How can a small helical protein grip a surface where greasy side chains lie beside exposed backbone groups that need hydrogen-bond partners? This is the problem posed by a site on a DUF2922 domain-containing protein from Bacillaceae, approached here with a 77-residue minibinder.

Target sequence: METNLELVFLATDGKTVRITVNDPKDDLNEEIIRNVMNQILTANVFETSSGASLASIKEARKISKNTEVFSL

Starting binder: SPETDEERFEKIKRKLEKMFAVSPVLRNSPKAVRKGKAILKKYTAKKNAGELSDKVLRDMLSDTQTLFLKYFLAAKQ

In silico complex, binder last:
């Protein structure tokens, strides 16, 4: 099973920004994710190539892909 | 006038420093501190060698972002 965590922000220009974390920790919860996303906003480490900064948190998504193979 | 490569370097360096300033978890982690110092050492060497470029500076920013994300969120560090 392959799992990705997707952090979704709104930028100052009104567009959504998605930051993907491959193979996230198993013990992440809403409180931990929110705290990290707030630190991302405060540290201002993520800028778009046009220089827009992140303005607010929109959501976080955990996306899991499972592949089952039937040997025929 | 356009932003110089050295000005871009200093901007990214300040972002890295701000990461540690706003996060007690990073600041108090010997592993995170070592990784942050390694990033600064690597790219300061490139600056002093006259090797800054758009690609090098994008790599510096990417390394800084990766440290932040992987330390907090990724299963492997």
């Amino acid at each position: 099973m392959e799992t990705n965590l997707e952090l979704v922000f709104l930028a100052t220009d009104g567009k959504t920004v998605r930051i993907t974390v491959n193979d996230p920790k198993d013990d992440l919860n809403e409180e931990i994710i929110r705290n990290v996303m707030n630190q991302i906003l405060t540290a201002n480490v993520f800028e778009t190539s046009s220089g827009a900064s992140l303005a607010s948190i929109k959501e976080a998504r955990k996306i899991s892909k499972n592949t089952e193979v039937f040997s025929l | 006038s356009p932003e110089t490569d050295e000005e871009r370097f200093e901007k990214i360096k300040r972002k890295l420093e701000k990461m540690f300033a706003v996060s007690p978890v990073l600041r108090n982690s010997p592993k995170a501190v070592r990784k942050g110092k390694a990033i600064l050492k690597k790219y300061t060497a490139k600056k002093n060698a006259g090797e800054l470029s758009d690609k090098v500076l994008r790599d510096m920013l990417s390394d800084t972002q990766t440290l932040f994300l992987k330390y907090f969120l990724a299963a492997k560090q």

All structures and binding outcomes described here are computed predictions, and none has been measured. Each candidate is made from the incumbent, the best design so far, and compared with it.

## Candidate 1

Is K18F a good idea or a bad one? A bad one, as predicted binding drops. In the binder's first helix, K18 lies against target T42 and A43 and hydrogen-bonds to the T42 backbone. Phenylalanine cannot donate that bond, which may explain the loss, though the candidate has no reliable pose to inspect.

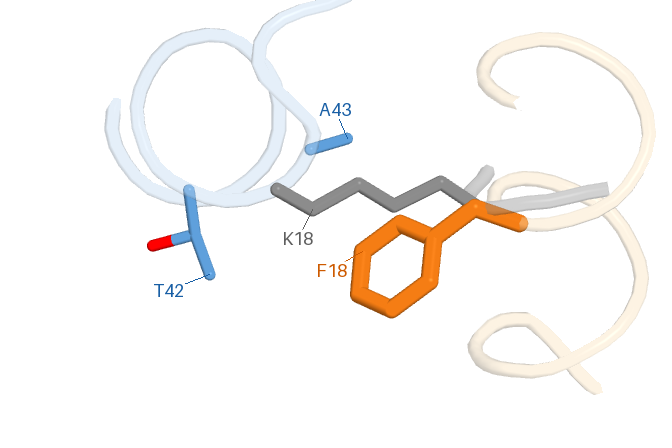
K18F beside target T42 and A43, with the old side chain gray, the new one orange and target residues blue. Throughout, dashed lines are the polar contacts of just the one model drawn; a bond that most other predictions lack is treated as absent in the text.

## Candidate 2

Would you expect L69F to destabilise the complex? Yes, it is predicted to. In the binder's fourth helix, L69 rests on a hydrophobic patch formed by target I19, V21 and F46. The variant cannot be placed with confidence, so a poor fit for the larger ring is only an inference.

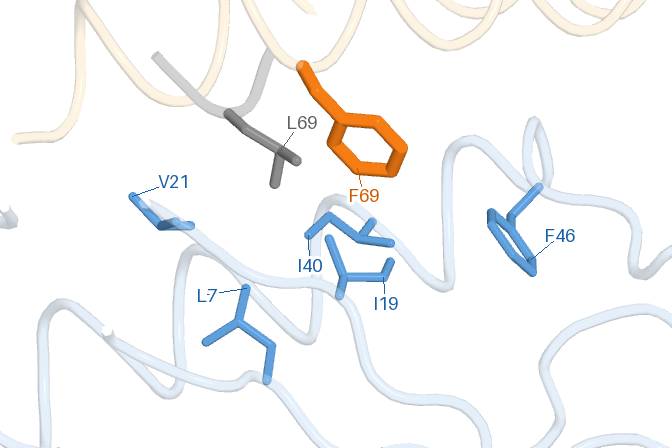
L69F among target L7, I19, V21, I40 and F46.

## Candidate 3

Does L69Q undermine what the incumbent does well? Yes, modelled binding weakens, and no dependable pose emerges. Burying a polar amide against target I19, V21 and F46 would probably cost it its water without supplying new partners.

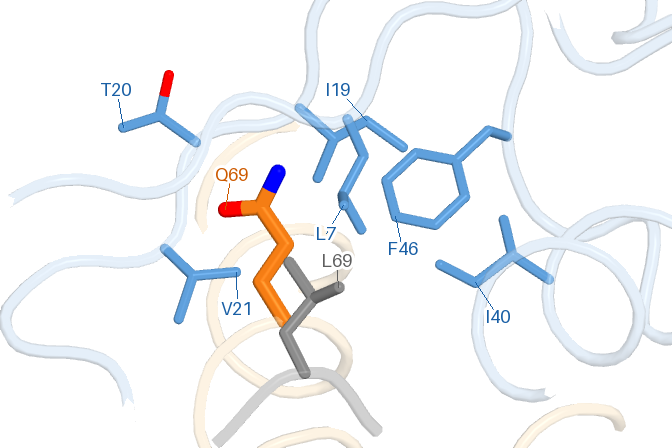
L69Q near target I19, V21, I40 and F46.

## Candidate 4

What happens to binding with L69F+A74N? It is predicted to decrease. Binder A74, in the loop after the fourth helix, only grazes target residues V21 to K25, and the new arrangement is uncertain. L69F already does harm alone, so the asparagine need not be responsible.

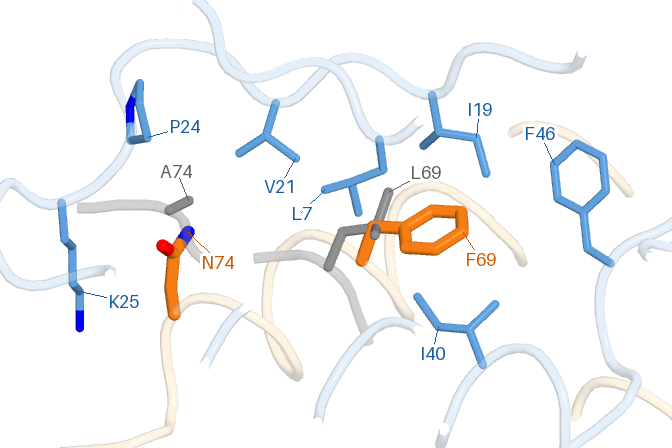
L69F+A74N with target I19, V21, P24, K25 and F46.

## Candidate 5

And A74F+A75K: good or bad for binding? Neither, really, since predicted binding holds steady. Binder F74 settles against target V21 and N22. K75 keeps the alanine's contacts with target D23, reaches P24 and forms salt bridges with D23 and D26. Such pairs may gain little over contact with water, and the starting design remains the incumbent.

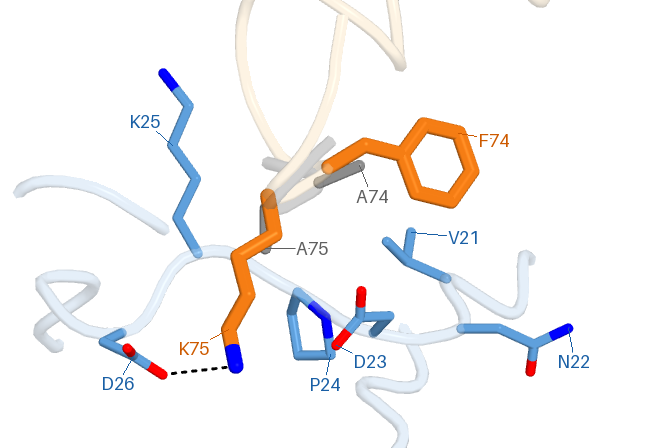
A74F+A75K along target residues V21 to D26.

## Candidate 6

Should V22S destabilise the complex? No, computed stability stays about the same. Serine gives up the first-helix valine's contact with target T42, and binder K18 loses its packing against target A43. Neither contact seems essential here.

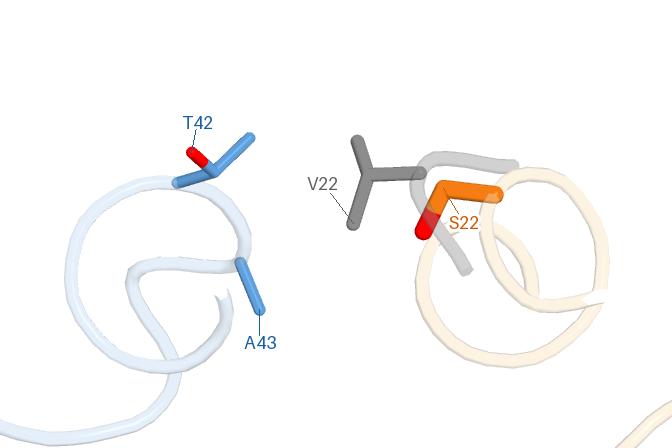
V22S beside target T42 and A43.

## Candidate 7

Does F68S undercut the incumbent? No, it is predicted to keep pace. The fourth-helix ring lies against target Q39 and I40, whereas serine merely brushes V45 and F46. Binder V22 also loses contact with target T42. The contacts do not explain why so much packing can be spared.

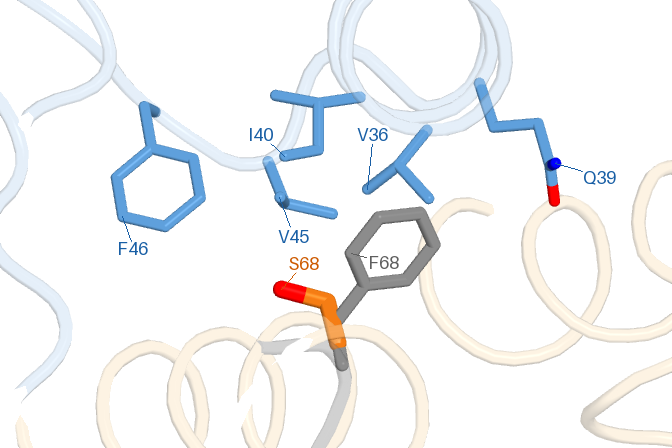
F68S with target V36, Q39, I40, V45 and F46.

## Candidate 8

Suppose A21K goes in: how does binding respond? In the prediction, it stays put. Neither alanine nor lysine at this first-helix position makes lasting contact with the target, so the added charge has no evident partner there.

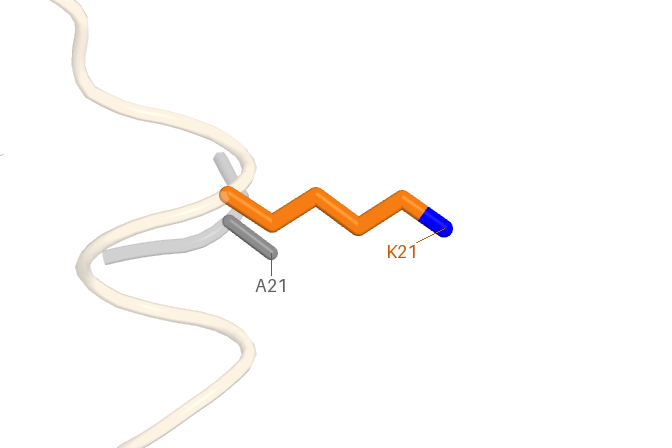
A21K, with no target residue near enough to be drawn.

## Candidate 9

Is F68Q+L73M a good move or a bad one? A bad one, with weaker predicted binding and no trustworthy pose. Binder F68 normally covers target Q39 and I40, while L73 nestles among target L5, V21, L28 and V36. The tolerance of F68S casts suspicion on L73M, but glutamine is not serine, and neither substitution is tested alone.

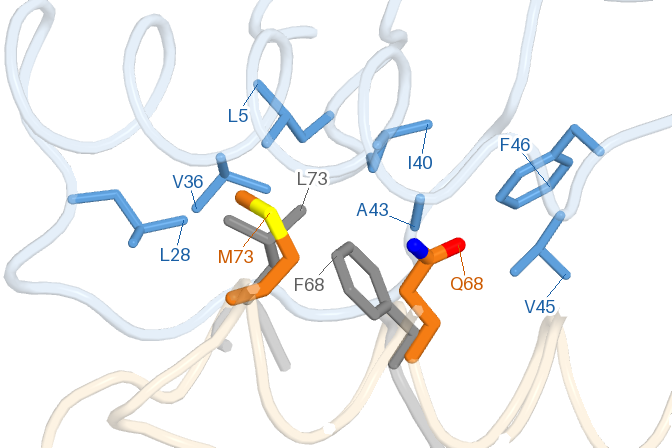
F68Q+L73M with target L5, L28, V36, I40 and F46.

## Candidate 10

Would A74G make the complex less stable? No, modelled stability is about unchanged. Like alanine, glycine only skims target V21, D23 and K25, suggesting that the methyl group adds little. The starting design is still the incumbent.

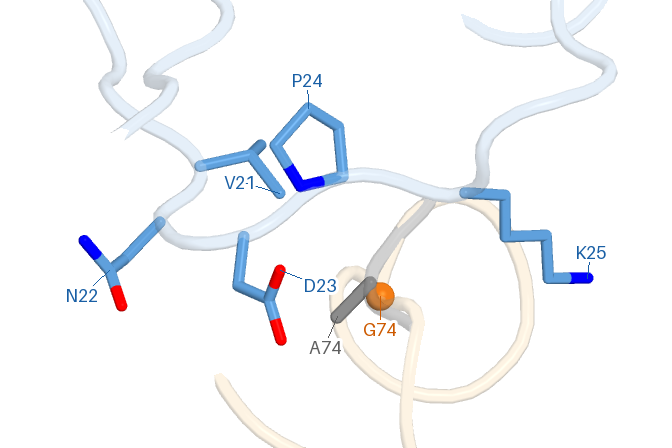
A74G along target residues V21 to K25.

## Candidate 11

Does F72L+A74E undermine the incumbent's strengths? No, it builds on them, with a large predicted gain. In the fourth helix, L72 keeps the phenylalanine's contact with target V36 but loses its backbone hydrogen bond to K25. E74 touches the target as lightly as alanine does, and binder S23 loses its hydrogen bond to target Q39.

These contacts do not account for the gain. A smaller residue may fit better at 72, or glutamate may feel the charge of target K25, but neither can take sole credit. Both substitutions are carried forward.

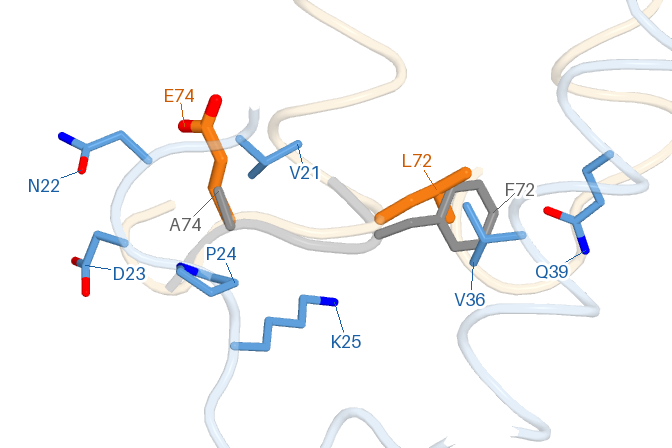
F72L+A74E with target V21 to K25, V36 and Q39.

## Candidate 12

How about M19I, good idea or bad? Good, as predicted affinity rises. In the first helix, methionine presses on target V45, while isoleucine only grazes A43 and V45. Elsewhere, binder S23 regains its bond to target Q39 and F68 meets target A43, though K15 loses packing against target N44. The branched side chain may help by adjusting how its neighbours sit. M19I joins the incumbent.

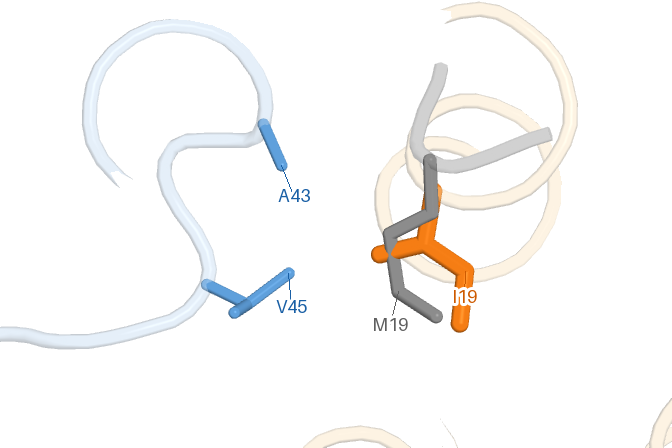
M19I beside target A43 and V45.

## Candidate 13

Would you expect I19Q in the binder to destabilise the complex? Yes, and the predicted loss is large. Glutamine lies against target V45, but binder S23 and F68 lose their contacts with target Q39 and A43, respectively. Methionine also reaches V45 and trails isoleucine, so compact, nonpolar shape probably matters more than that contact.

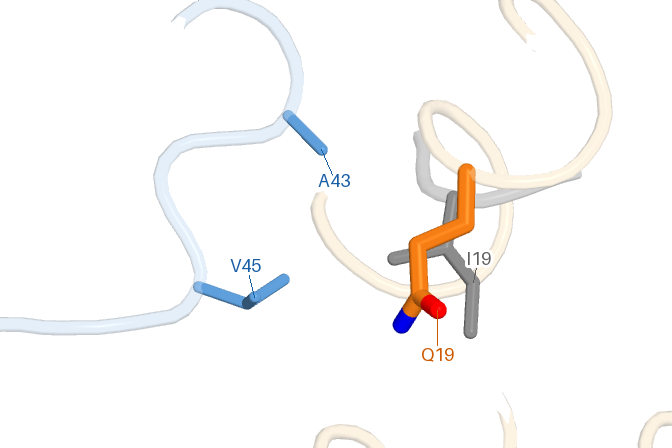
I19Q beside target A43 and V45.

## Candidate 14

Does L69V erode the incumbent's hold? Yes, severely, according to the prediction. Valine keeps leucine's contacts with target I19 and F46 and adds I40, but the binder shifts. Although new contacts form elsewhere, binder K18 and V22 stop packing against target T42, and S23 loses its bond to Q39. The shorter side chain may draw the binder into a poorer position.

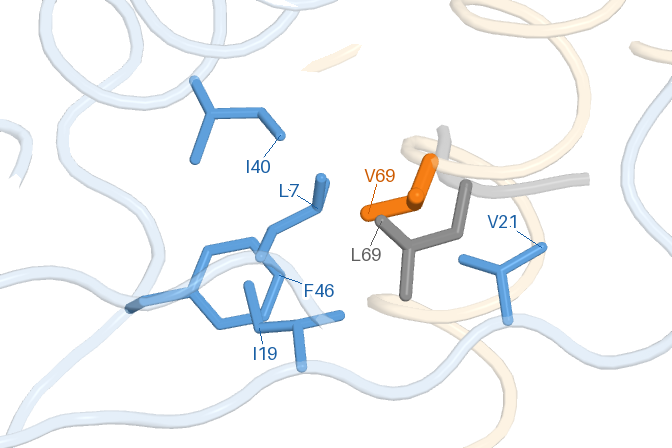
L69V among target L7, I19, V21, I40 and F46.

## Candidate 15

What happens if L69F enters the present incumbent? Predicted binding falls sharply. The ring adds target I40 to leucine's contacts with I19 and F46. Among other rearrangements, binder L73 trades target L5 for L7, while K18 and Q65 lose packing against target T42 and V45, respectively. The extra bulk appears to unsettle other parts of the interface.

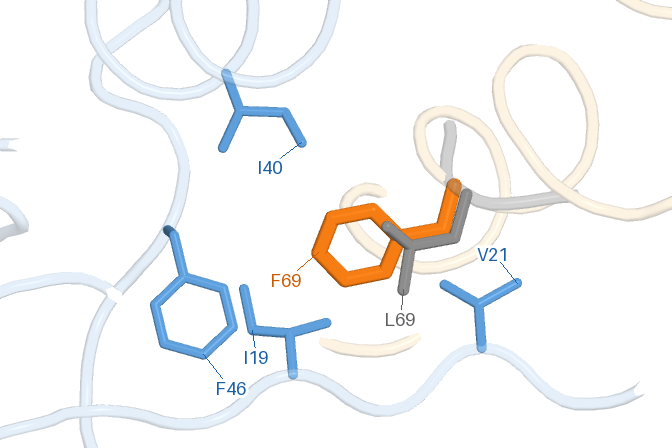
L69F among target I19, V21, I40 and F46.

## Candidate 16

Is L72N good or bad for binding? Good, because computed affinity rises. Both the incumbent's leucine and the asparagine touch target V36 and bond through their backbone to K25. The differences lie elsewhere: the backbone of binder V22 replaces S23 as the hydrogen-bond partner of target Q39, and F68 exchanges target A43 and V45 for V36. A small polar residue may let the helices settle more favourably. L72N is carried forward.

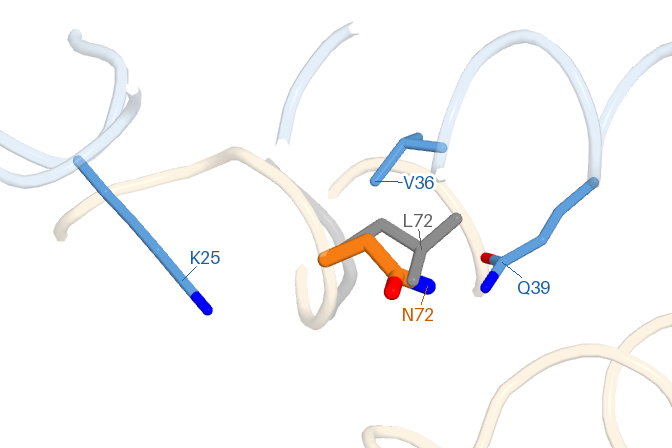
L72N with target K25, V36 and Q39.

## Candidate 17

With N72 in place, would L69F destabilise the complex? Yes, it is predicted to. Phenylalanine again adds target I40 to I19 and F46, while binder L73 loses target L5 and N72 loses its backbone bond to target K25. The ring probably displaces the next turn of its own helix.

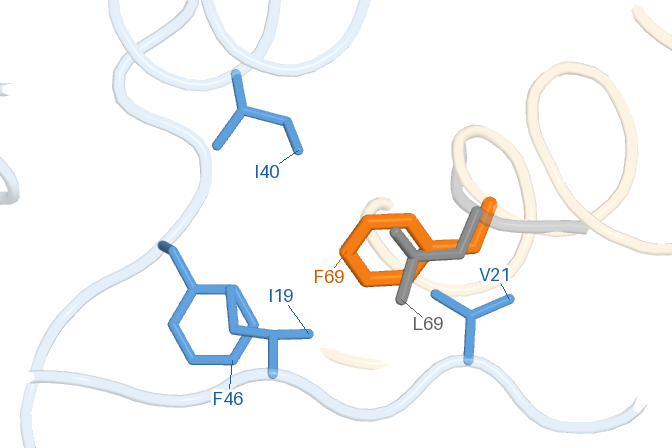
L69F with target I19, V21, I40 and F46.

## Candidate 18

Does E74K undermine the incumbent? No, modelled binding keeps pace. Where glutamate only brushes the target, lysine rests on V21 and hydrogen-bonds to the backbone and side chain of N22. Since reversing the charge makes little difference, a negative residue seems unnecessary here. The incumbent keeps E74.

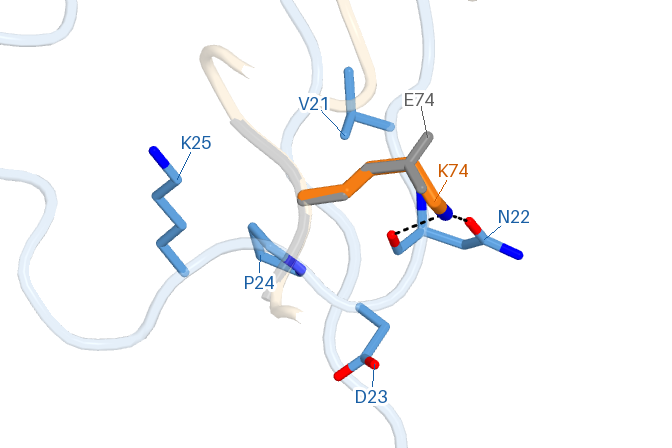
E74K along target residues V21 to K25.

## Candidate 19

If A75K goes in alone, what happens to binding? It is predicted to stay put. Lysine preserves the backbone bond to target D23, adds packing against P24 and forms salt bridges with D23 and D26. Binder K15 also pairs with target E47. The cost of shedding water and ordering flexible side chains may cancel these attractions, and A75 stays.

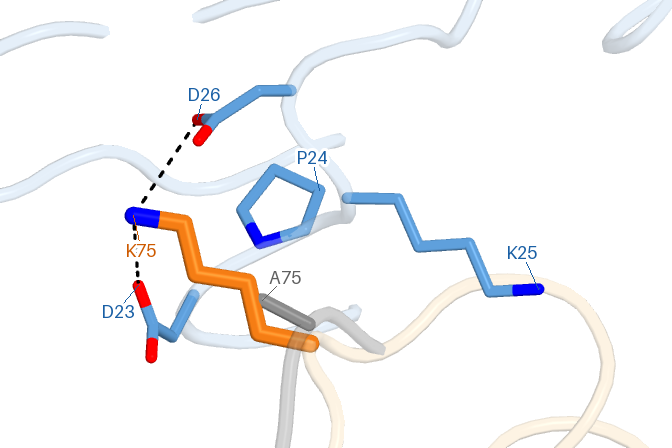
A75K beside target D23, P24, K25 and D26.

## The resulting design

The best design is candidate 16, which carries M19I+F72N+A74E relative to the start. It is predicted to bind far better, with a confidently modelled interface.

Final binder: SPETDEERFEKIKRKLEKIFAVSPVLRNSPKAVRKGKAILKKYTAKKNAGELSDKVLRDMLSDTQTLFLKYNLEAKQ

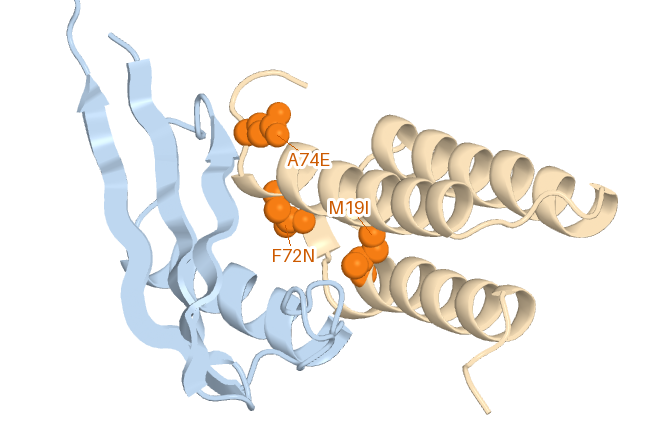
The whole final complex, with the target pale blue, the binder pale orange and side chains that differ from the start as orange spheres.

What, then, does this target want? The predictions favour hydrophobic side chains of well-matched size on the binder's fourth helix. L69 sits on target I19 and F46, and is preferred to phenylalanine, valine or glutamine. L73 occupies the patch formed by target L5, V21, L28 and V36, though its role is never tested alone. At position 72, asparagine is favoured over leucine.

Around this core, the backbone of binder residues 71, 72, 73 and 75 hydrogen-bonds to the target loop at K25 or D23, while binder K15 and Q65 bond to the backbone of target N44 and V45. On the first helix, the predictions favour isoleucine at 19, beside target V45, and lysine over phenylalanine at 18.

They argue against resizing L69 or putting glutamine at binder position 19 or 69. The tested changes at 21 and 22, and even F68S, are tolerated in the starting design, and extra packing or salt bridges at 74 and 75 bring no clear predicted gain.